# Mutating a minibinder against a bacterial zinc ribbon protein

The target was a bacterial C4-type zinc ribbon domain-containing protein.

Target sequence: MKSLTEKLLVLQDIEIKLKEIRSEDYLKAGFTINEEKLLEIESYKQKLESEIPPNYLRKFKALFNKYSRAVASVYENTCTNCFSKLPTGIKKPLENELIFCNVCGMILYFP

Starting minibinder: QPFSREELIALFERLARRRGDSLVSDGNRLRRKPNRDDGADRASISLIISDDNAVVIFENFDGEPLPLLELR

Predicted structure:
């Protein structure tokens, strides 16, 4: 069972891939999209989104729309998006909770 | 105007750099992987070029390949 943060990490990967396949880069190169497979990804994304509390999903989408990412991993007590060290006492959240970087605002993933 | 083999490879390399992905070449396949050592399980994207077509494959999040883009 995935934690809330793990679900959002998966959602981020989906959003990145959807943004890329819809880009002018592939169209100009001569590619066409397989619409049946696109619908499969969209369906999977909608199912995943239904498992995320709406308030957190809105926060994720705001971050992703603004910065093209929303989730950053923690490495050696450091946010890997902005490279700021986390404050003392910050630790992995409960399975259904999120923790945010106090400097850059990214959702933090503790591997 | 469809891209040549060389132009497709250059495009894929540019897209990898834009996202910060690494590239691994395996014959007629270029595979993009996230260039992060954070332990997250992330799907990859591959370009496969054959004599008469090219396909971009996205692994979905259970690892199954999805051939989403096709050139000819």
């Amino acid at each position: 069972m995935k934690s809330l943060t793990e679900k959002l990490l998966v959602l981020q990967d989906i959003e990145i891939k959807l943004k890329e396949i819809r880009s002018e880069d592939y169209l100009k190169a001569g590619f066409t999209i397989n619409e049946e497979k696109l619908l499969e990804i969209e369906s999977y994304k909608q199912k995943l989104e239904s498992e995320i509390p709406p308030n957190y999903l809105r926060k994720f989408k705001a971050l992703f729309n603004k910065y093209s990412r929303a989730v950053a991993s923690v490495y050696e007590n450091t946010c890997t998006n902005c490279f700021s060290k986390l404050p003392t006492g910050i630790k992995k959240p409960l399975e259904n909770e999120l923790i945010f970087c106090n400097v850059c605002g990214m959702i933090l993933y503790f591997p | 105007q469809p891209f040549s083999r060389e132009e497709l490879i250059a495009l894929f390399e540019r897209l990898a750099r834009r996202r910060g992905d690494s590239l691994v070449s395996d014959g007629n396949r270029l595979r993009r992987k996230p260039n992060r050592d954070d332990g997250a399980d992330r799907a990859s994207i591959s370009l496969i070029i054959s004599d008469d077509n090219a396909v971009v494959i996205f692994e979905n999040f259970d690892g199954e390949p999805l051939p989403l883009l096709e050139l000819r």

None of these binders was made or assayed, so every structure and binding effect described here is a prediction.

Candidate 1. The mutation p.Glu59Leu replaced an acidic residue on the binder's fourth strand that had no steady contact with the target. It was predicted to be neutral, and the starting design remained the parent sequence. Leucine found no steady partner either, which probably explains the result, although some contacts shifted elsewhere.

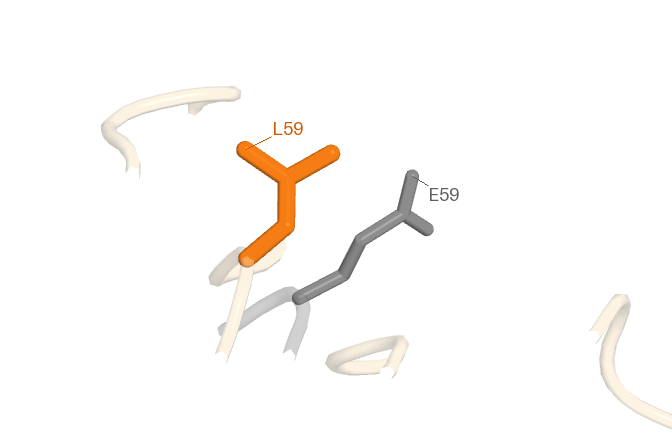
The site of p.Glu59Leu, with the old side chain gray and the new one orange; target residues, blue in close-ups, are too distant to appear here. The close-ups each come from a single predicted structure, whose polar contacts are dashed; the text goes by what most predictions agree on, which may be fewer bonds.

Candidate 2. In the binder's first helix, p.Arg14Lys changed a residue that formed a salt bridge with target Asp25. Predicted binding stayed about the same, and the mutation was not kept. Lysine made the same bridge, suggesting that either positive side chain could serve.

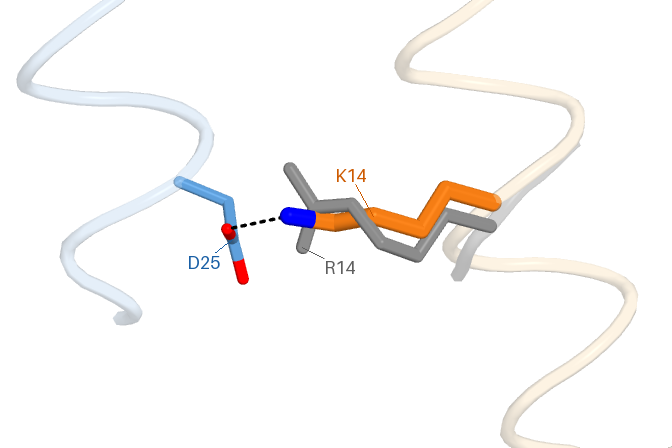
The p.Arg14Lys mutation beside target Asp25.

Candidate 3. The mutations p.Pro67Ala and p.Glu70Asp both fell on the binder's fifth strand, where Pro67 rested against target Lys37 and Glu70 made backbone hydrogen bonds with target Thr32. The pair came out level in the prediction and was set aside. Alanine only grazed Lys37, and binder contacts with target Asp13, Lys17 and Asp25 were lost elsewhere. Aspartate preserved the bonds to Thr32, as might be expected of main-chain pairing.

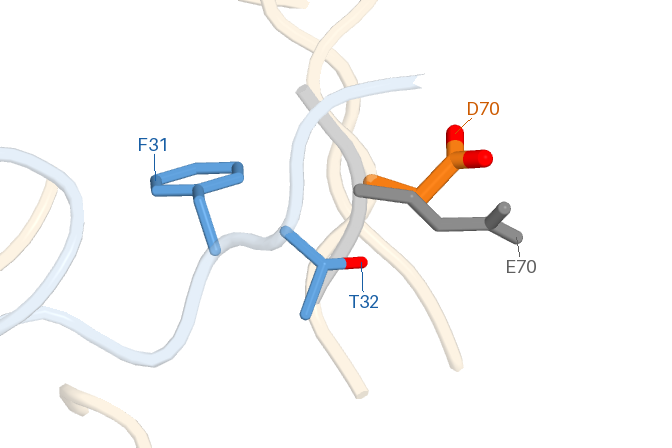
The p.Glu70Asp mutation with target Phe31 and Thr32.

Candidate 4. Here p.Leu11Phe enlarged a first-helix residue lying against target Asp25 and Tyr26, while p.Asn53Arg changed a loop residue with no steady target partner. The combination was predicted to be neutral, leaving the parent sequence unchanged. Phenylalanine additionally reached target Ala29, Arg53 stayed unengaged, and binder Arg19 gained a salt bridge to target Glu20. However, binder Phe3 lost its contact with target Lys28 and its hydrogen bond to Ala29, so gains and losses may have cancelled.

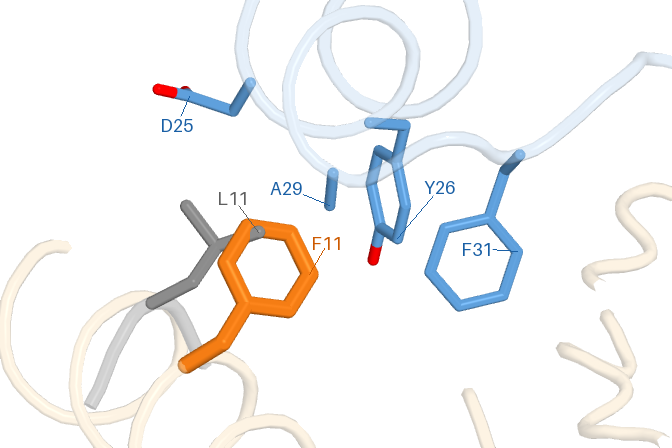
The p.Leu11Phe mutation among target Asp25, Tyr26, Ala29 and Phe31.

Candidate 5. On the fifth strand, p.Leu69Phe replaced a leucine nestled among target Ile21, Tyr26, Phe31 and Ile33. This candidate was predicted to bind more tightly and became the parent sequence. Phenylalanine touched the same residues, while binder Leu68 gained contact with Ile33 and binder Arg42 lost contact with target Asp13. The larger, flat ring probably filled this hydrophobic, partly aromatic patch more completely.

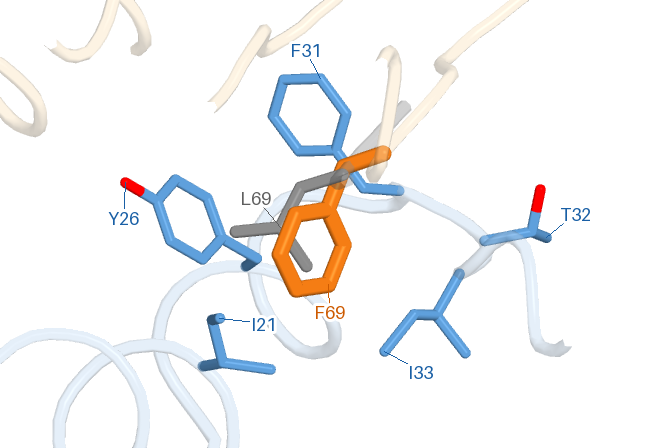
The p.Leu69Phe mutation with target Ile21, Tyr26, Phe31, Thr32 and Ile33.

Candidate 6. This candidate combined p.Phe12Gln, at a first-helix residue that just brushed target Tyr26, with p.Leu71Pro, at a fifth-strand residue lying on target Gly30 and Phe31. It came out far behind in the prediction and was discarded. The binder could not be placed reliably, so there were no new contacts to interpret. Proline, which lacks a backbone NH, may have distorted the strand that paired with the target, and glutamine may have weakened the binder's hydrophobic core. Either or both could have been responsible.

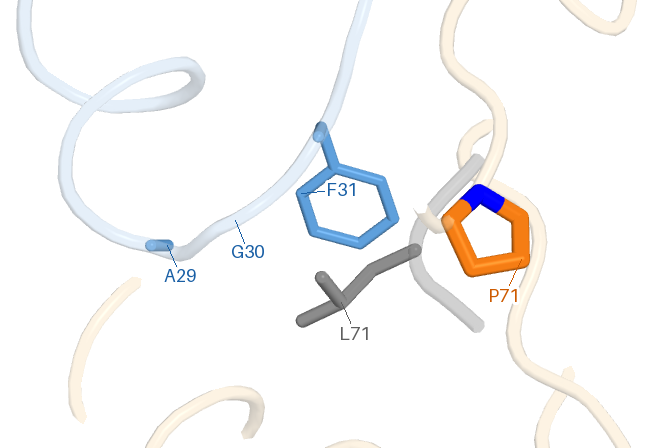
The p.Leu71Pro mutation near target Ala29, Gly30 and Phe31.

Candidate 7. Near the binder's N-terminus, p.Pro2Tyr replaced a loop residue in faint contact with target Ala29 and Gly30. It came with p.Leu71Ile, at the leucine against target Gly30 and Phe31. The predicted effect was neutral, and neither was retained. Tyrosine settled against Gly30 and isoleucine kept the leucine's partners, suggesting that position 71 could accept another hydrophobic residue suited to a strand.

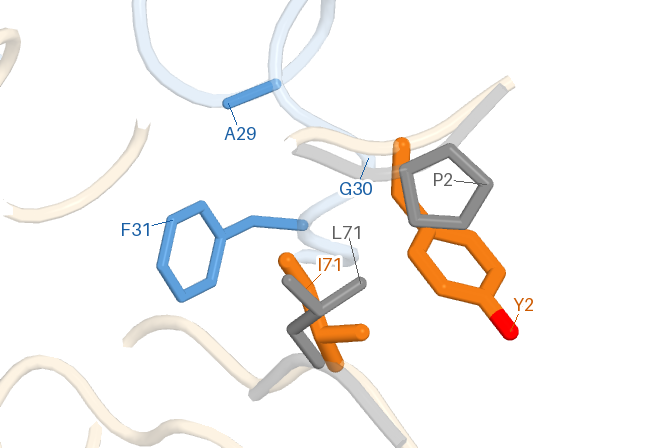
The p.Leu71Ile and p.Pro2Tyr mutations with target Ala29, Gly30 and Phe31.

Candidate 8. The loop mutation p.Asp38Asn removed the charge from a residue that skimmed target Leu9, Tyr109 and Pro111. Predicted binding hardly moved, so the parent sequence stood. Asparagine made similarly light contact with target Ser73, Tyr109 and Pro111, and the charge apparently mattered little in such a loose arrangement.

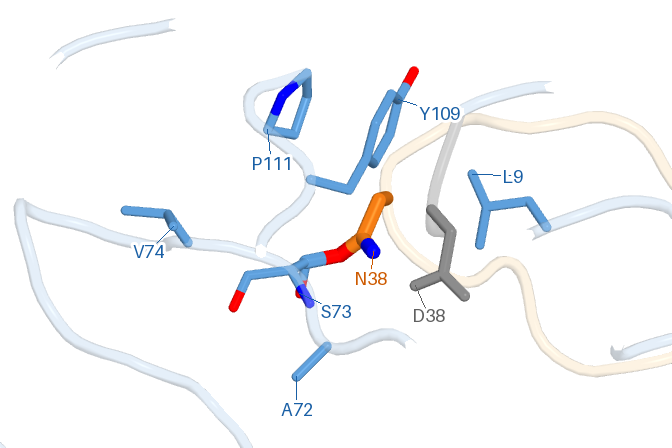
The p.Asp38Asn mutation near target Leu9, Ser73, Tyr109 and Pro111.

Candidate 9. On the fourth strand, p.Ala54Trp replaced an alanine that sat against target Phe31. The mutation was predicted to be deleterious and was dropped. Tryptophan still touched Phe31, so the contacts alone did not explain the decline. Its bulky ring system may have fitted poorly where a methyl group had been enough.

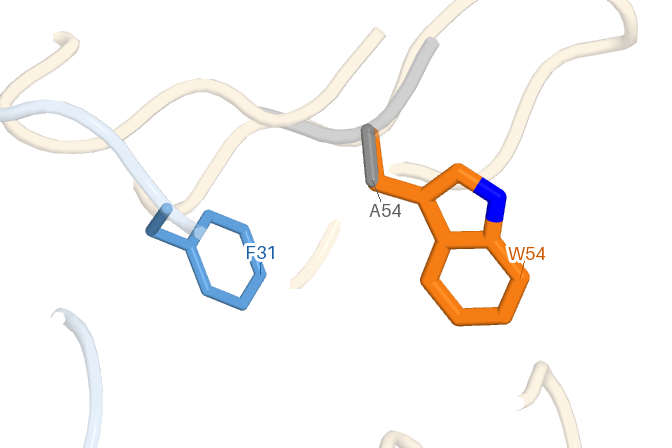
The p.Ala54Trp mutation beside target Phe31.

Candidate 10. With p.Ala40Leu, a longer side chain replaced a loop alanine that only just reached target Leu9. The candidate came out even with the parent sequence in the prediction and was not adopted. Leucine made fuller contact with Leu9 and also met target Tyr109. Extra hydrophobic contact may have been worth little on a potentially mobile loop.

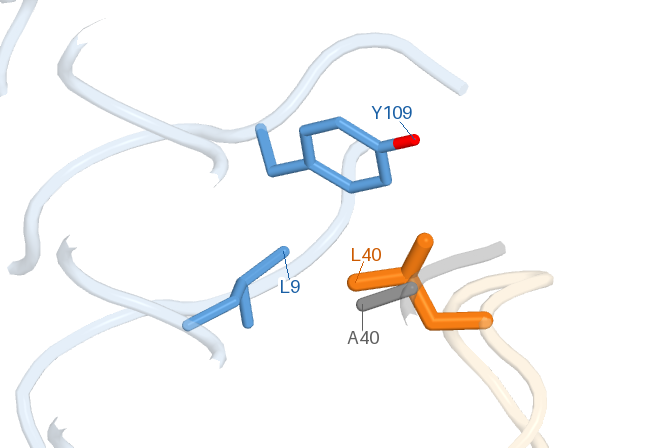
The p.Ala40Leu mutation with target Leu9 and Tyr109.

Candidate 11. The mutation p.Ile45Asn changed a third-strand residue leaning on target Lys17, and p.Glu70Trp changed the residue paired with target Thr32. This candidate was predicted to bind more weakly and was rejected. Asparagine hydrogen-bonded to target Glu20 but gave up the packing against Lys17. Tryptophan retained the main-chain pairing while losing the additional hydrogen bond to Thr32. An exposed polar bond may have been a poor trade for nonpolar contact, although the effects of the two mutations could not be separated.

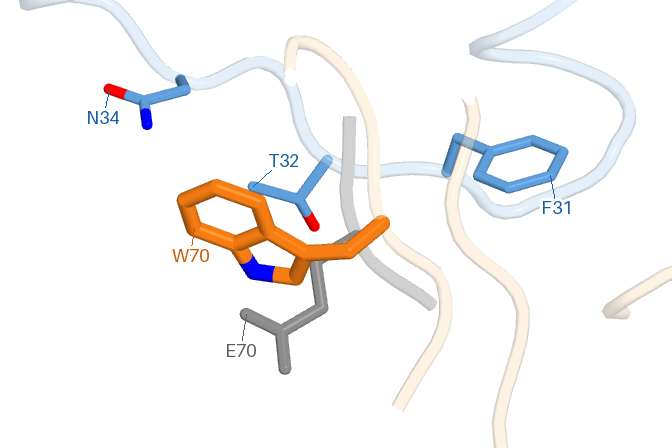
The p.Glu70Trp mutation with target Phe31, Thr32 and Asn34.

Candidate 12. Here p.Glu59Met altered a strand residue that now lightly touched target Lys17, and p.Phe61Leu altered a loop residue resting on target Val10 and Asp13. Together they were predicted to be neutral and were not carried forward. Methionine reached target Ile41, leucine lay against target Glu40 and Tyr44, and binder Leu11 lost contact with target Asp25. The binder seemed to have exchanged one set of contacts for another of similar value.

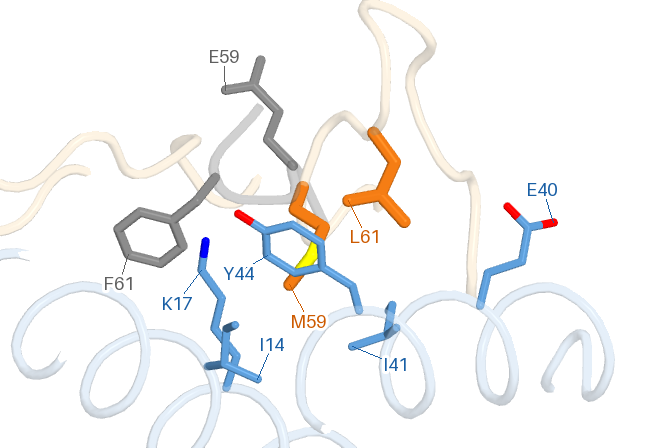
The p.Phe61Leu and p.Glu59Met mutations near target Ile14, Lys17, Glu40, Ile41 and Tyr44, with the old binder overlaid on the new pose.

Candidate 13. The mutation p.Phe58Leu removed a fourth-strand ring that contacted target Lys17 and Ile21, while p.Glu70Gln removed the charge opposite target Thr32. The prediction showed no appreciable change, and the parent sequence was kept. Leucine touched target Ile41 instead, and glutamine held only the main-chain pairing. Binder Arg42 and Ala43 gained contacts with target Asp13, perhaps offsetting those that binder Leu68 lost with target Ile33 and Leu38.

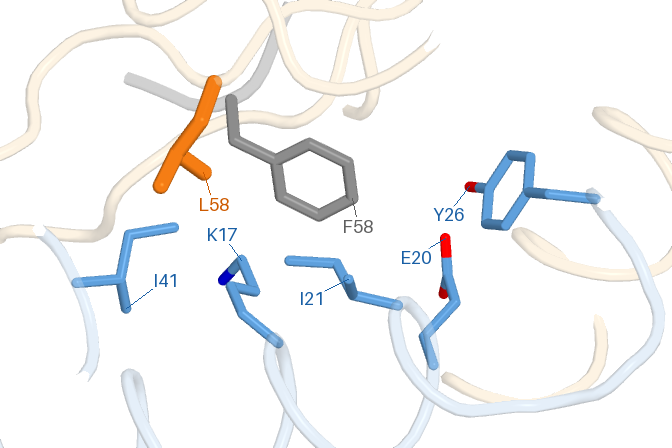
The p.Phe58Leu mutation among target Lys17, Glu20, Ile21, Tyr26 and Ile41.

Candidate 14. This candidate joined p.Asp41Glu, at a loop position without a steady target contact, to p.Ile45Val, at the isoleucine against target Lys17. It was predicted to be neutral and went no further. Glutamate remained unengaged, and valine still met Lys17. A slightly smaller hydrophobic residue could apparently still cover the nonpolar stem of that lysine.

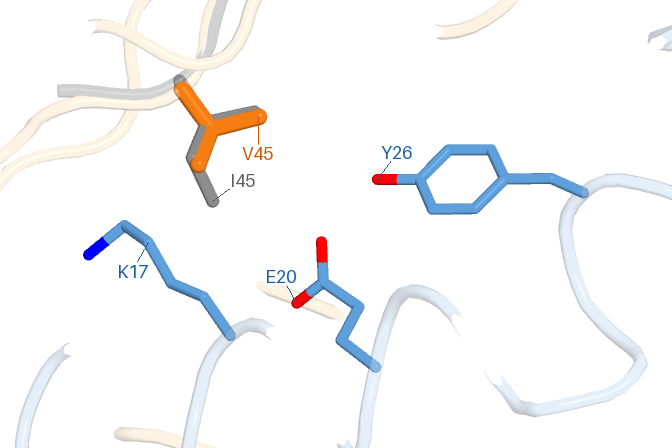
The p.Ile45Val mutation with target Lys17, Glu20 and Tyr26.

Candidate 15. In the first helix, p.Leu15Gln replaced a leucine touching target Glu20, Asp25 and Tyr26. Alongside it, p.Phe69Ile replaced the ring among target Ile21, Tyr26, Phe31 and Ile33. The pair was predicted to be strongly deleterious and was abandoned. No trustworthy bound arrangement emerged. Both original residues contacted Tyr26, so a polar glutamine and a smaller, beta-branched isoleucine may have undermined the same hydrophobic cluster, though neither could be blamed individually.

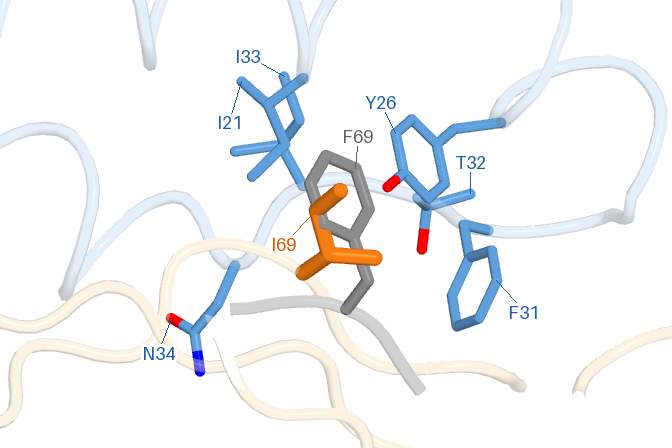
The p.Phe69Ile mutation near target Ile21, Tyr26, Phe31 and Ile33.

Candidate 16. The mutation p.Ile45Phe put a ring in place of the isoleucine against target Lys17, and p.Asp62Arg reversed the charge of a loop residue with no steady target partner. The candidate came out ahead in the prediction and became the parent sequence. Phenylalanine spanned target Lys17, Glu20 and Ile21, while Arg62 made no lasting contact. Binder Asp38 met target Ser73, binder Arg42 and Ala43 engaged target Asp13, and binder Phe58 lost Ile21. The ring's wider reach was a plausible cause, but the charge reversal was never examined alone and may have contributed.

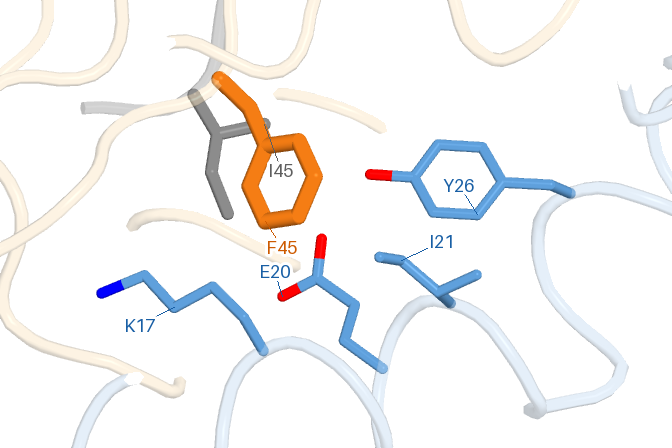
The p.Ile45Phe mutation with target Lys17, Glu20, Ile21 and Tyr26.

The best design overall was candidate 16, which carried p.Ile45Phe, p.Asp62Arg and p.Leu69Phe. It came out far ahead of the starting minibinder in the prediction, with a confidently modelled interface.

Final sequence: QPFSREELIALFERLARRRGDSLVSDGNRLRRKPNRDDGADRASFSLIISDDNAVVIFENFRGEPLPLFELR

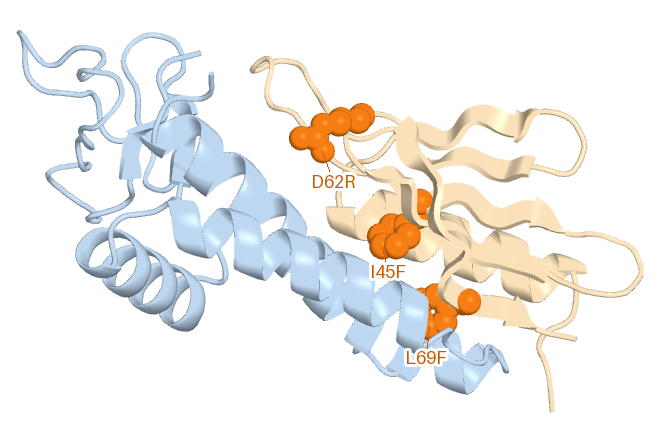
The whole final complex, with the target pale blue, the binder pale orange and side chains that differ from the start shown as orange spheres.

For this target, the predictions favored hydrophobic coverage of its Ile21, Tyr26, Phe31 and Ile33. Phenylalanine at binder position 69 was the only gain traced to a single mutation. Binder Leu15, Val56, Leu68 and Leu71 shared that patch, and position 54 did better with alanine than with tryptophan. Position 45 appeared to suit a nonpolar side chain: phenylalanine accompanied a gain, valine no change and asparagine a loss, each alongside another mutation.

The favored design also paired the backbone of binder Leu68 and Glu70 with target Asn34 and Thr32, and position 70 tolerated aspartate or glutamine. Positive side chains met the nearby acids, with binder Arg18 bridging to target Asp25 and binder Arg32 to target Glu20. Extra contact from binder loop positions 2 and 40 brought no predicted benefit.

The predictions argued against great bulk at position 54. More tentatively, because these mutations came in pairs, they disfavored polar residues at binder positions 12, 15 and 45, isoleucine at 69, tryptophan at 70 and proline at 71.